# Editing a minibinder against a phage tail tube protein

The target is a tail tube protein, or possibly one domain of it, from an unclassified tailed bacteriophage (Caudoviricetes).

Target sequence: MAQQRIDINSAGIYQPDSGLTYSFESTYTSDSTRTQDGVGHFTPMFTVEQLGYTATGIPVAEATKILRQIIKGKSFTLHYYSLYYGAWRDDTFYVGKGECEIGTLEDGGETLSSLKFNMTGVNPI

The binder is a helical protein of 91 residues.

Starting design: SNLSLEQKEELAIYMLPRLFASLGLDPNMSDMLELMRESPEEVRREAREMRHEYAEDIARDTGIVMSDEDIDEVAEMVLDALEYELAKADQ

The site spans target strands carrying Phe46, Val48 and Tyr94, and loops carrying Phe42, Pro44, Lys97 and Val122 to Pro124. The binder meets it mainly with helix 1 and the following loop, assisted by helices 3 and 4.

Every structure and binding effect described here is a computed prediction, not a measurement. Each mutant is compared with the template, the best design so far.

## L16I and L25Y

The first mutant, L16I with L25Y, ranks level with the template, which is retained. Binder Ile16 rests on the target's Pro44 and Phe46 as leucine did. Binder residue 25 hydrogen-bonds to target Tyr94 through its backbone, which tyrosine does equally well.

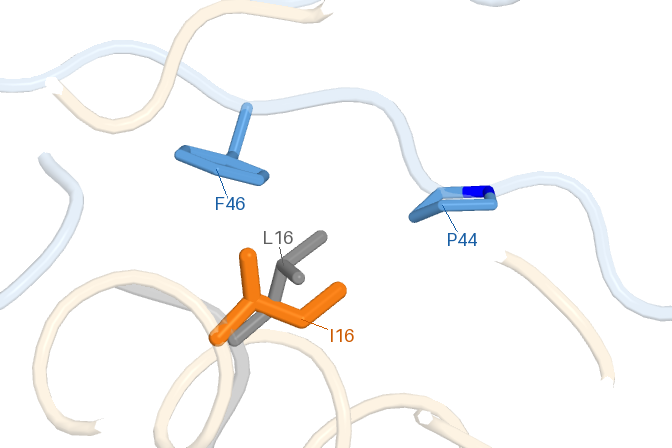
L16I beside target Pro44 and Phe46; in the close-ups, old side chains are gray, new ones orange and target residues blue. Dashes in these pictures mark polar contacts in a single prediction; a bond that most other predictions lack is treated as absent in the text.

## A21M and E85L

With A21M and E85L, predicted affinity is higher, and this mutant becomes the template. In helix 1, Ala21 touched only target Tyr94, whereas the long, flexible methionine also reaches Ser75 and Val122. In helix 4, Leu85 trades glutamate's hydrogen bond and packing with target Tyr28 for contact with Thr43. Added nonpolar packing plausibly helps, but neither edit is tested alone.

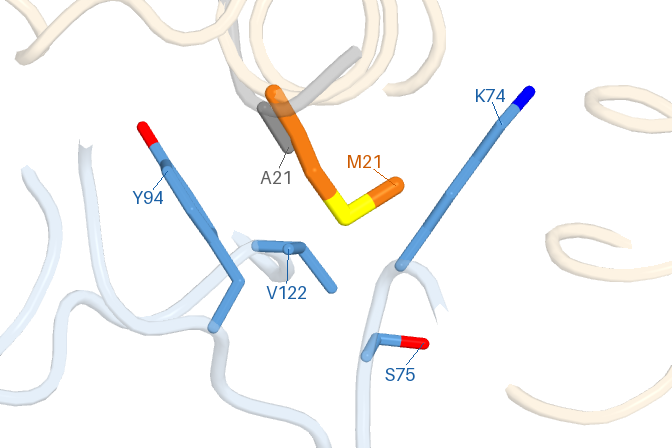
A21M among target Lys74, Ser75, Tyr94 and Val122.

## L16Y and Y84P

The L16Y, Y84P mutant underperforms badly in silico. Binder Tyr16 keeps leucine's partners, target Pro44 and Phe46, but Pro84 loses the tyrosine's hold on target His41 and Thr43. Proline lacks a backbone NH and may distort helix 4, though crowding at position 16 could also contribute.

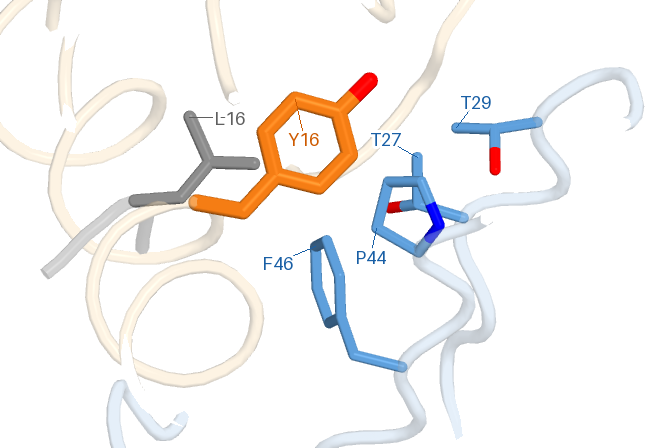
L16Y with target Thr27, Thr29, Pro44 and Phe46.

## P17Y and L33F

Combining P17Y and L33F makes the modelled interface deteriorate sharply. In helix 1, Tyr17 keeps proline's contacts with target Phe46, Val122 and Pro124 and adds Val48, yet helix 4 loses touch with target Thr43. Binder residue 33 has no lasting target contact in either form. The tyrosine may fit awkwardly, or Phe33 may disturb the binder's fold.

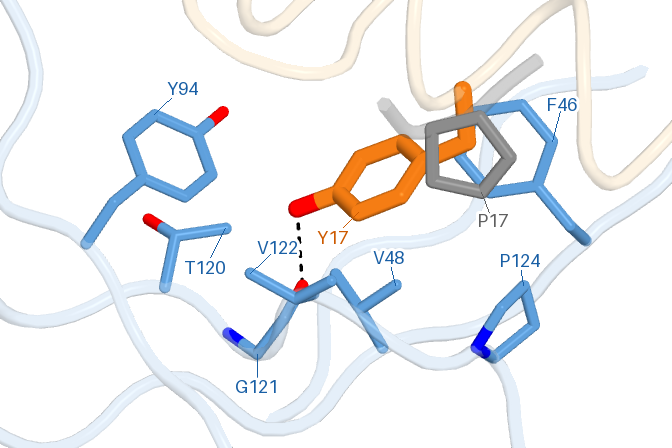
P17Y near target Phe46, Val48, Tyr94, Val122 and Pro124.

## L23F and E69D

L23F with E69D ranks better, and both edits pass into the template. Neither position, in helices 1 and 4 respectively, steadily touches the target before or after. The contacts do not explain this result; an effect on the binder's own structure is one possibility.

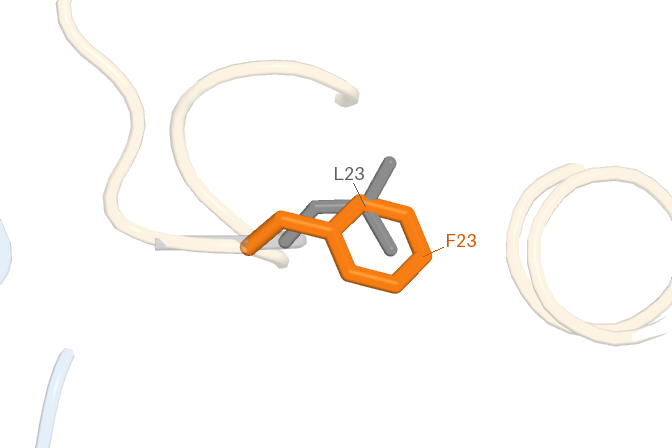
L23F, with no target residue close enough to draw.

## E9Q and A12R

Predicted affinity is much lower with E9Q and A12R. Binder Glu9 and Ala12, early in helix 1, both lay against target Phe42. Gln9 lets go, while Arg12 hydrogen-bonds to the Phe42 backbone and leans on Pro44. Binder Ile13 also leaves Phe42, suggesting that the new bond is poor compensation for uncovering an aromatic ring.

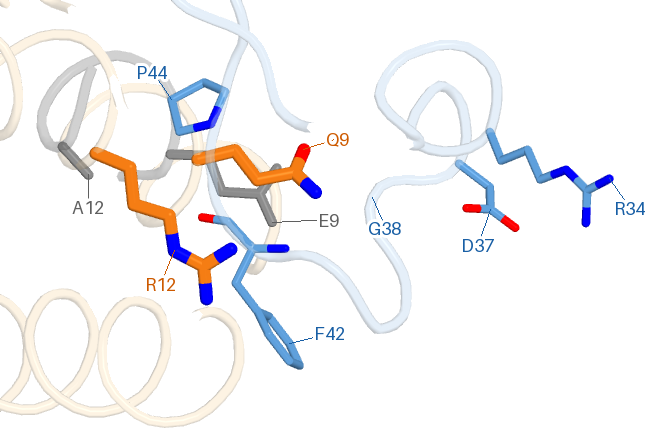
A12R and E9Q near target Arg34, Asp37, Phe42 and Pro44.

## Y84R

On its own, Y84R is predicted to be harmless, though it offers no gain and is not kept. The template's Tyr84 hydrogen-bonds to target Asp37 and touches His41 and Thr43; arginine retains only His41. The other contacts appear dispensable.

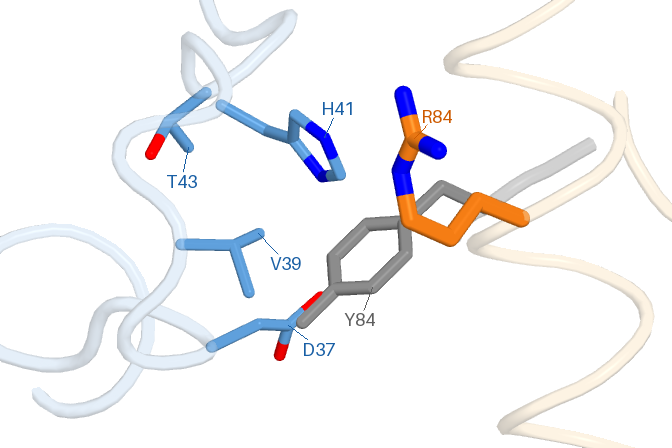
Y84R with target Asp37, Val39, His41 and Thr43.

## P27T and A81I

The mutant carrying P27T and A81I ranks worse. In the loop after helix 1, Pro27 sat against target Glu25, Phe46 and Thr120; threonine exchanges Thr120 for Val48. Binder Ile81 meets target Phe42 and Pro44 as alanine did, but binder residues 84 and 85 leave target Thr43. A looser loop or a displaced helix 4 could be responsible.

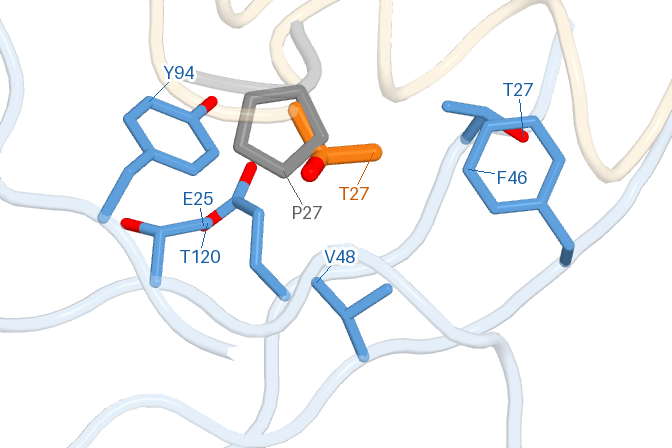
P27T with target Glu25, Thr27, Phe46, Val48 and Thr120.

## P27N and Y84R

Pairing P27N with Y84R is predicted to be very harmful. Binder Asn27 hydrogen-bonds to the backbone of target Glu25 and touches Phe46 and Val48, but loses Thr120. Binder Arg84 bonds to target His41, while Asp61 in helix 3 loses its bonds to target Thr92 and Asn123. Because Y84R alone was neutral, P27N is the likelier cause. Proline's rigid, nonpolar ring may both shape the loop and suit this surface.

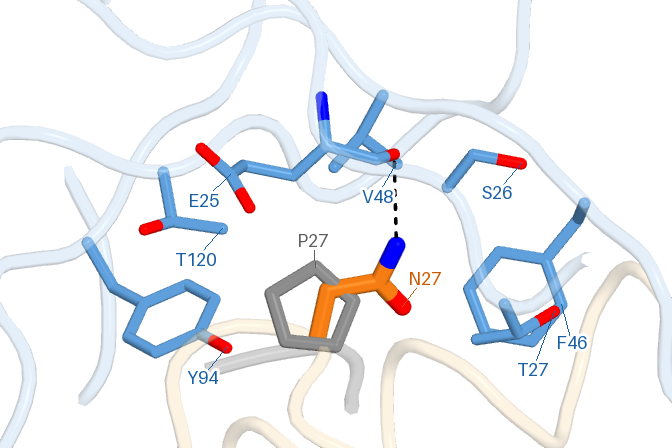
P27N with target Glu25, Phe46, Val48 and Thr120.

## E10D and A81L

E10D plus A81L underperforms in silico. Binder residue 10 has no steady target partner either way. Binder Leu81 keeps alanine's contacts with target Phe42 and Pro44, while binder Ile13 and Phe20 lose Phe42 and Phe46 respectively. As with Ile81, the extra bulk may wedge the surfaces apart, although neither enlargement is tested alone.

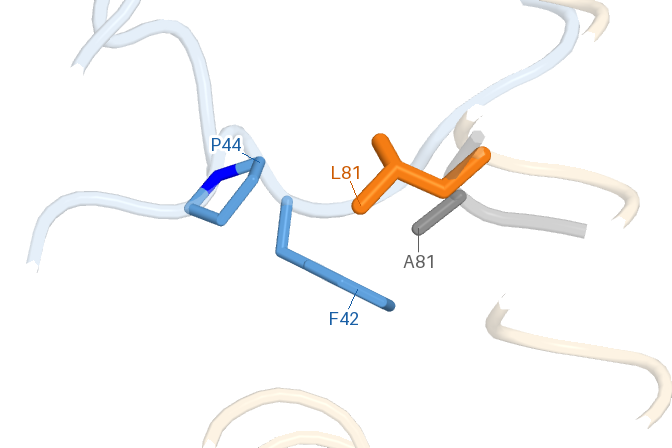
A81L against target Phe42 and Pro44.

## A12R and I13P

The modelled interface deteriorates greatly with A12R and I13P. This time binder Arg12 stays against target Phe42. Binder Pro13, however, abandons isoleucine's packing on Phe42 and Pro44 and only grazes Met45, Phe46 and Pro124. Proline may bend helix 1, but A12R has already appeared in a poor mutant and may share the blame.

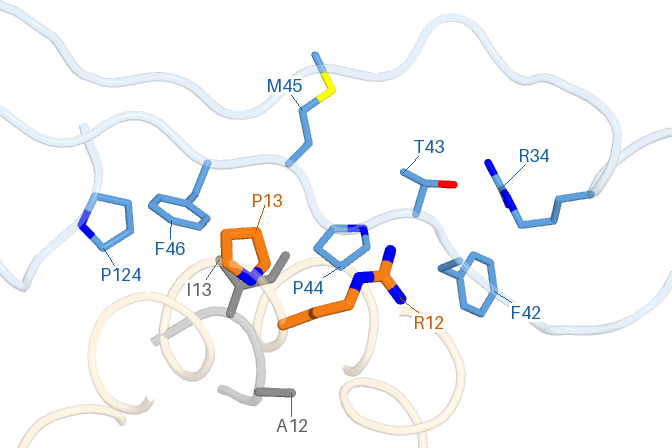
I13P and A12R near target Phe42, Pro44, Met45, Phe46 and Pro124.

## M21I and R60K

With M21I and R60K, the design ranks far worse. Binder Ile21 keeps target Tyr94 and Val122 but no longer reaches Ser75. In helix 3, Lys60 loses arginine's faint contact with target Thr92. Since that contact was marginal, the shorter, branched side chain at position 21 is the stronger suspect.

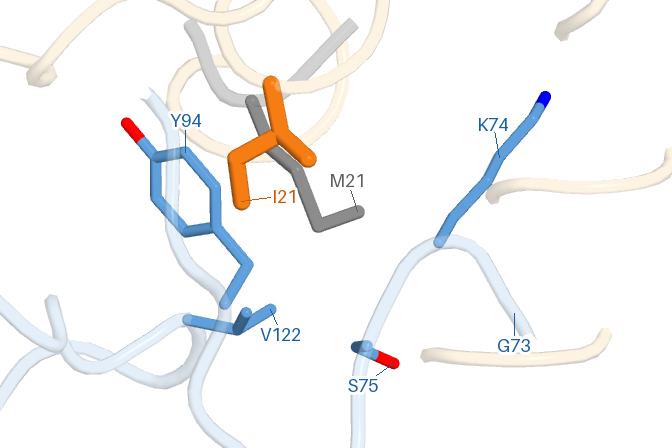
M21I with target Lys74, Ser75, Tyr94 and Val122.

## Y14Q

Y14Q leaves predicted affinity essentially unchanged, and the template stands. Glutamine lies against target Pro124 just as tyrosine did, so this helix 1 position does not seem to need an aromatic ring.

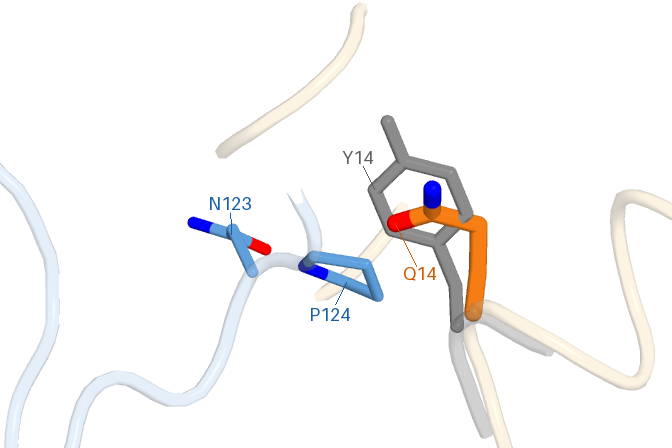
Y14Q beside target Asn123 and Pro124.

## I13F and D61S

Together, I13F and D61S are predicted to be harmful. Binder Phe13 shifts from target Phe42 and Pro44 toward Met45, Phe46 and Pro124. Binder Ser61 escapes aspartate's like-charge pairing with target Asp91 and still hydrogen-bonds to Asn123, but loses the Thr92 bond and the packing against Asn123. Either set of losses could outweigh the charge relief.

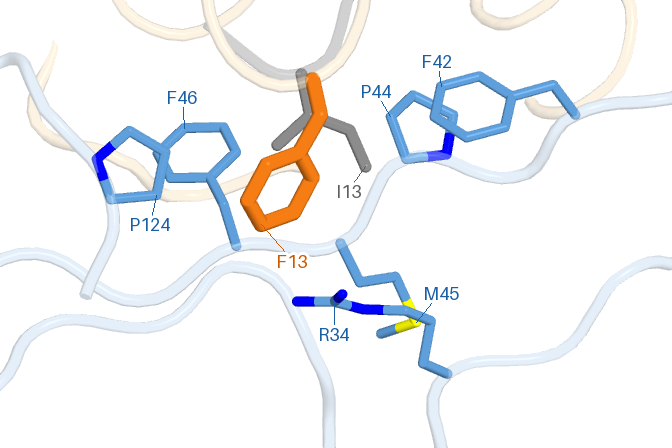
I13F near target Phe42, Pro44, Met45, Phe46 and Pro124.

## E9I and F20H

The E9I, F20H mutant ranks much worse and cannot be placed on the target with confidence. In the template, binder Glu9 touches target Phe42, and binder Phe20 touches Phe46. The more polar histidine may suit that aromatic neighbor poorly, but there is no reliable model to check this against.

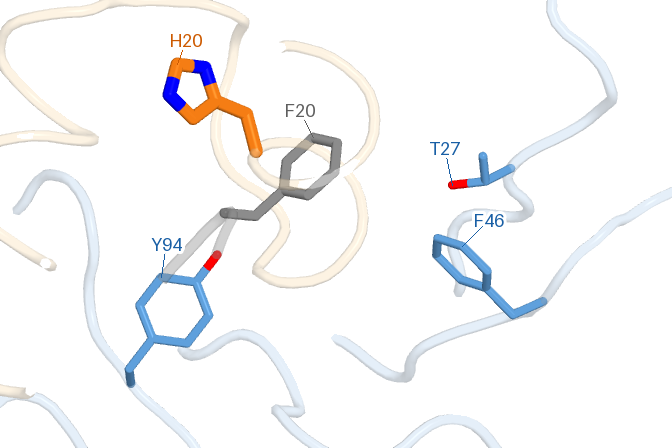
F20H with target Thr27, Phe46 and Tyr94.

## P17L

P17L outperforms the template in silico and replaces it. Leucine keeps proline's contacts with target Phe46, Val122 and Pro124, adds Val48, and restores a backbone NH to helix 1. Tyrosine offered the same features in a mutant that fared poorly. The inference is that a medium aliphatic side chain fits this hydrophobic patch better, although L33F clouds the comparison.

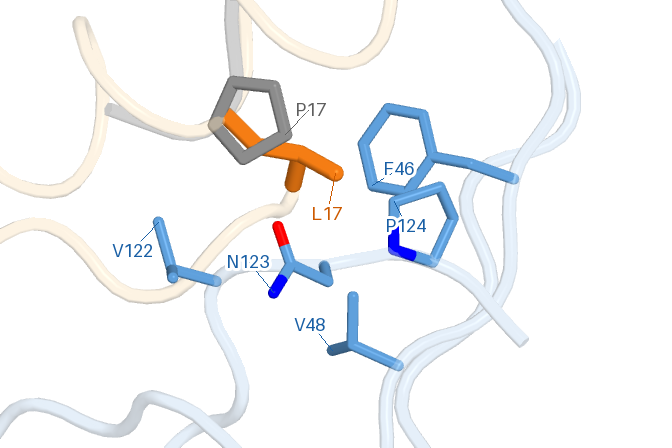
P17L among target Phe46, Val48, Val122, Asn123 and Pro124.

## A12M and G24Y

Predicted affinity is far lower for A12M with G24Y, and no dependable binding arrangement emerges. In the template, binder Ala12 sits against target Phe42, and binder Gly24 forms a backbone-to-backbone hydrogen bond with target Lys97. Both spots may be short of room, and glycine can adopt turn geometries that are difficult for tyrosine.

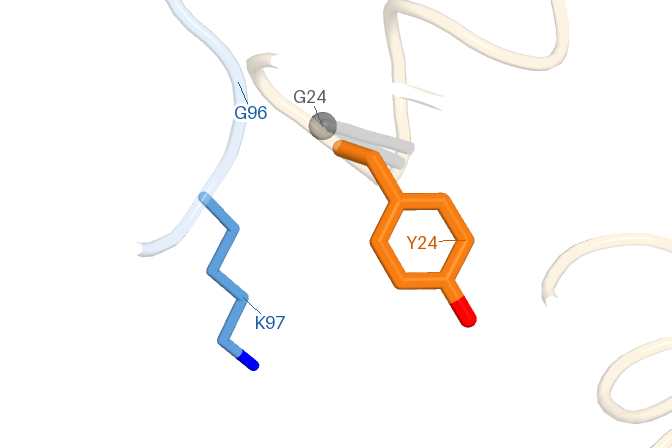
G24Y laid onto the earlier design's pose, beside target Gly96 and Lys97.

## L25D

L25D alone is predicted to be severely harmful, leaving the binder's placement uncertain. Binder Leu25 bonded to target Tyr94 through its backbone, which aspartate could in principle also do. Since tyrosine was tolerated here, the likely problem is a small, charged side chain where a large, mostly nonpolar one supports the loop.

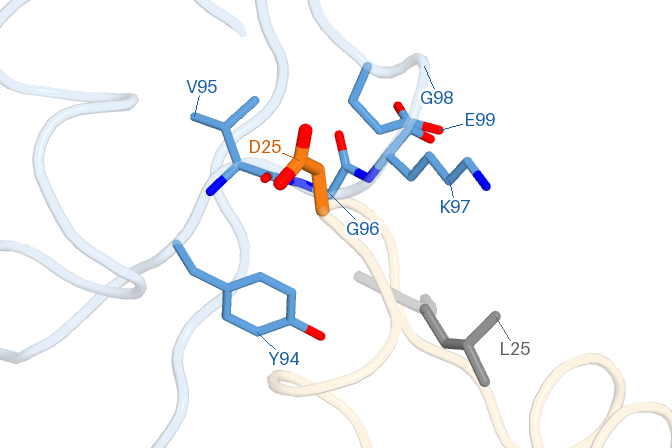
L25D laid onto the earlier design's pose, alongside target Tyr94 through Glu99.

## N28T

The N28T mutant ranks about the same and is not adopted. In the binder's loop, Asn28 only brushed target Glu25 and Thr27, whereas threonine settles against Glu25. This firmer contact brings no evident benefit.

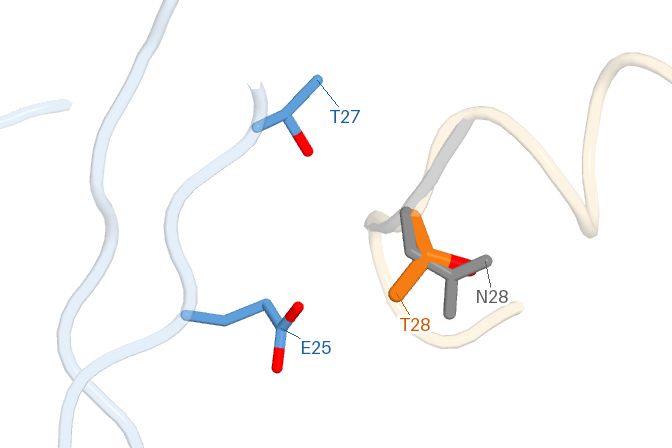
N28T beside target Glu25 and Thr27.

## The resulting design

The best design overall is the P17L mutant, which also carries A21M, L23F, E69D and E85L. It ranks far better than the start, and its interface is predicted with confidence.

Final design: SNLSLEQKEELAIYMLLRLFMSFGLDPNMSDMLELMRESPEEVRREAREMRHEYAEDIARDTGIVMSDDDIDEVAEMVLDALEYLLAKADQ

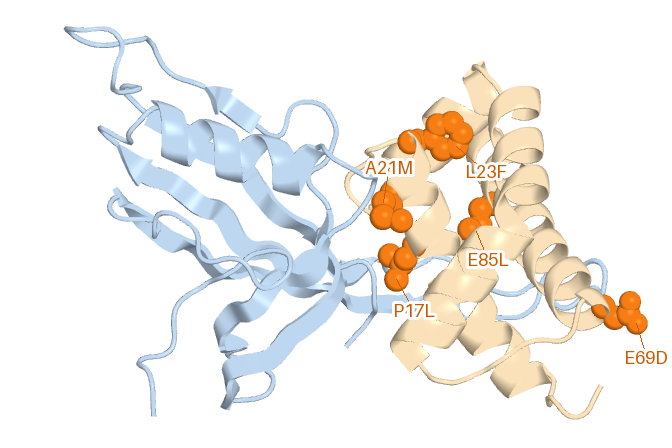
The final complex, with the target pale blue, the binder pale orange and side chains that differ from the start as orange spheres.

## What this target wants from a binder

The predictions favor nonpolar packing along helix 1. Leucine at binder position 17, against target Phe46, Val48, Val122 and Pro124, is the only improvement traced to a single edit. Paired edits also point to methionine at 21, reaching target Ser75, Tyr94 and Val122, and to keeping Glu9, Ala12, Ile13 and Ala81 around target Phe42.

In the binder's loop, the models favor Gly24, a large uncharged residue at 25 and Pro27, preserving the backbone bonds to target Lys97 and Tyr94. Binder Phe20 is best retained, as is Asp61, which bonds to target Thr92 and Asn123. Binder positions 14, 28 and 84 each accept a different polar side chain.

The clearest predicted liability is aspartate at 25. With less certainty, the predictions argue against new prolines in helices, bulk at 12, 24 or 81, aromatic rings at 13 or 17, and polar replacements for Pro27.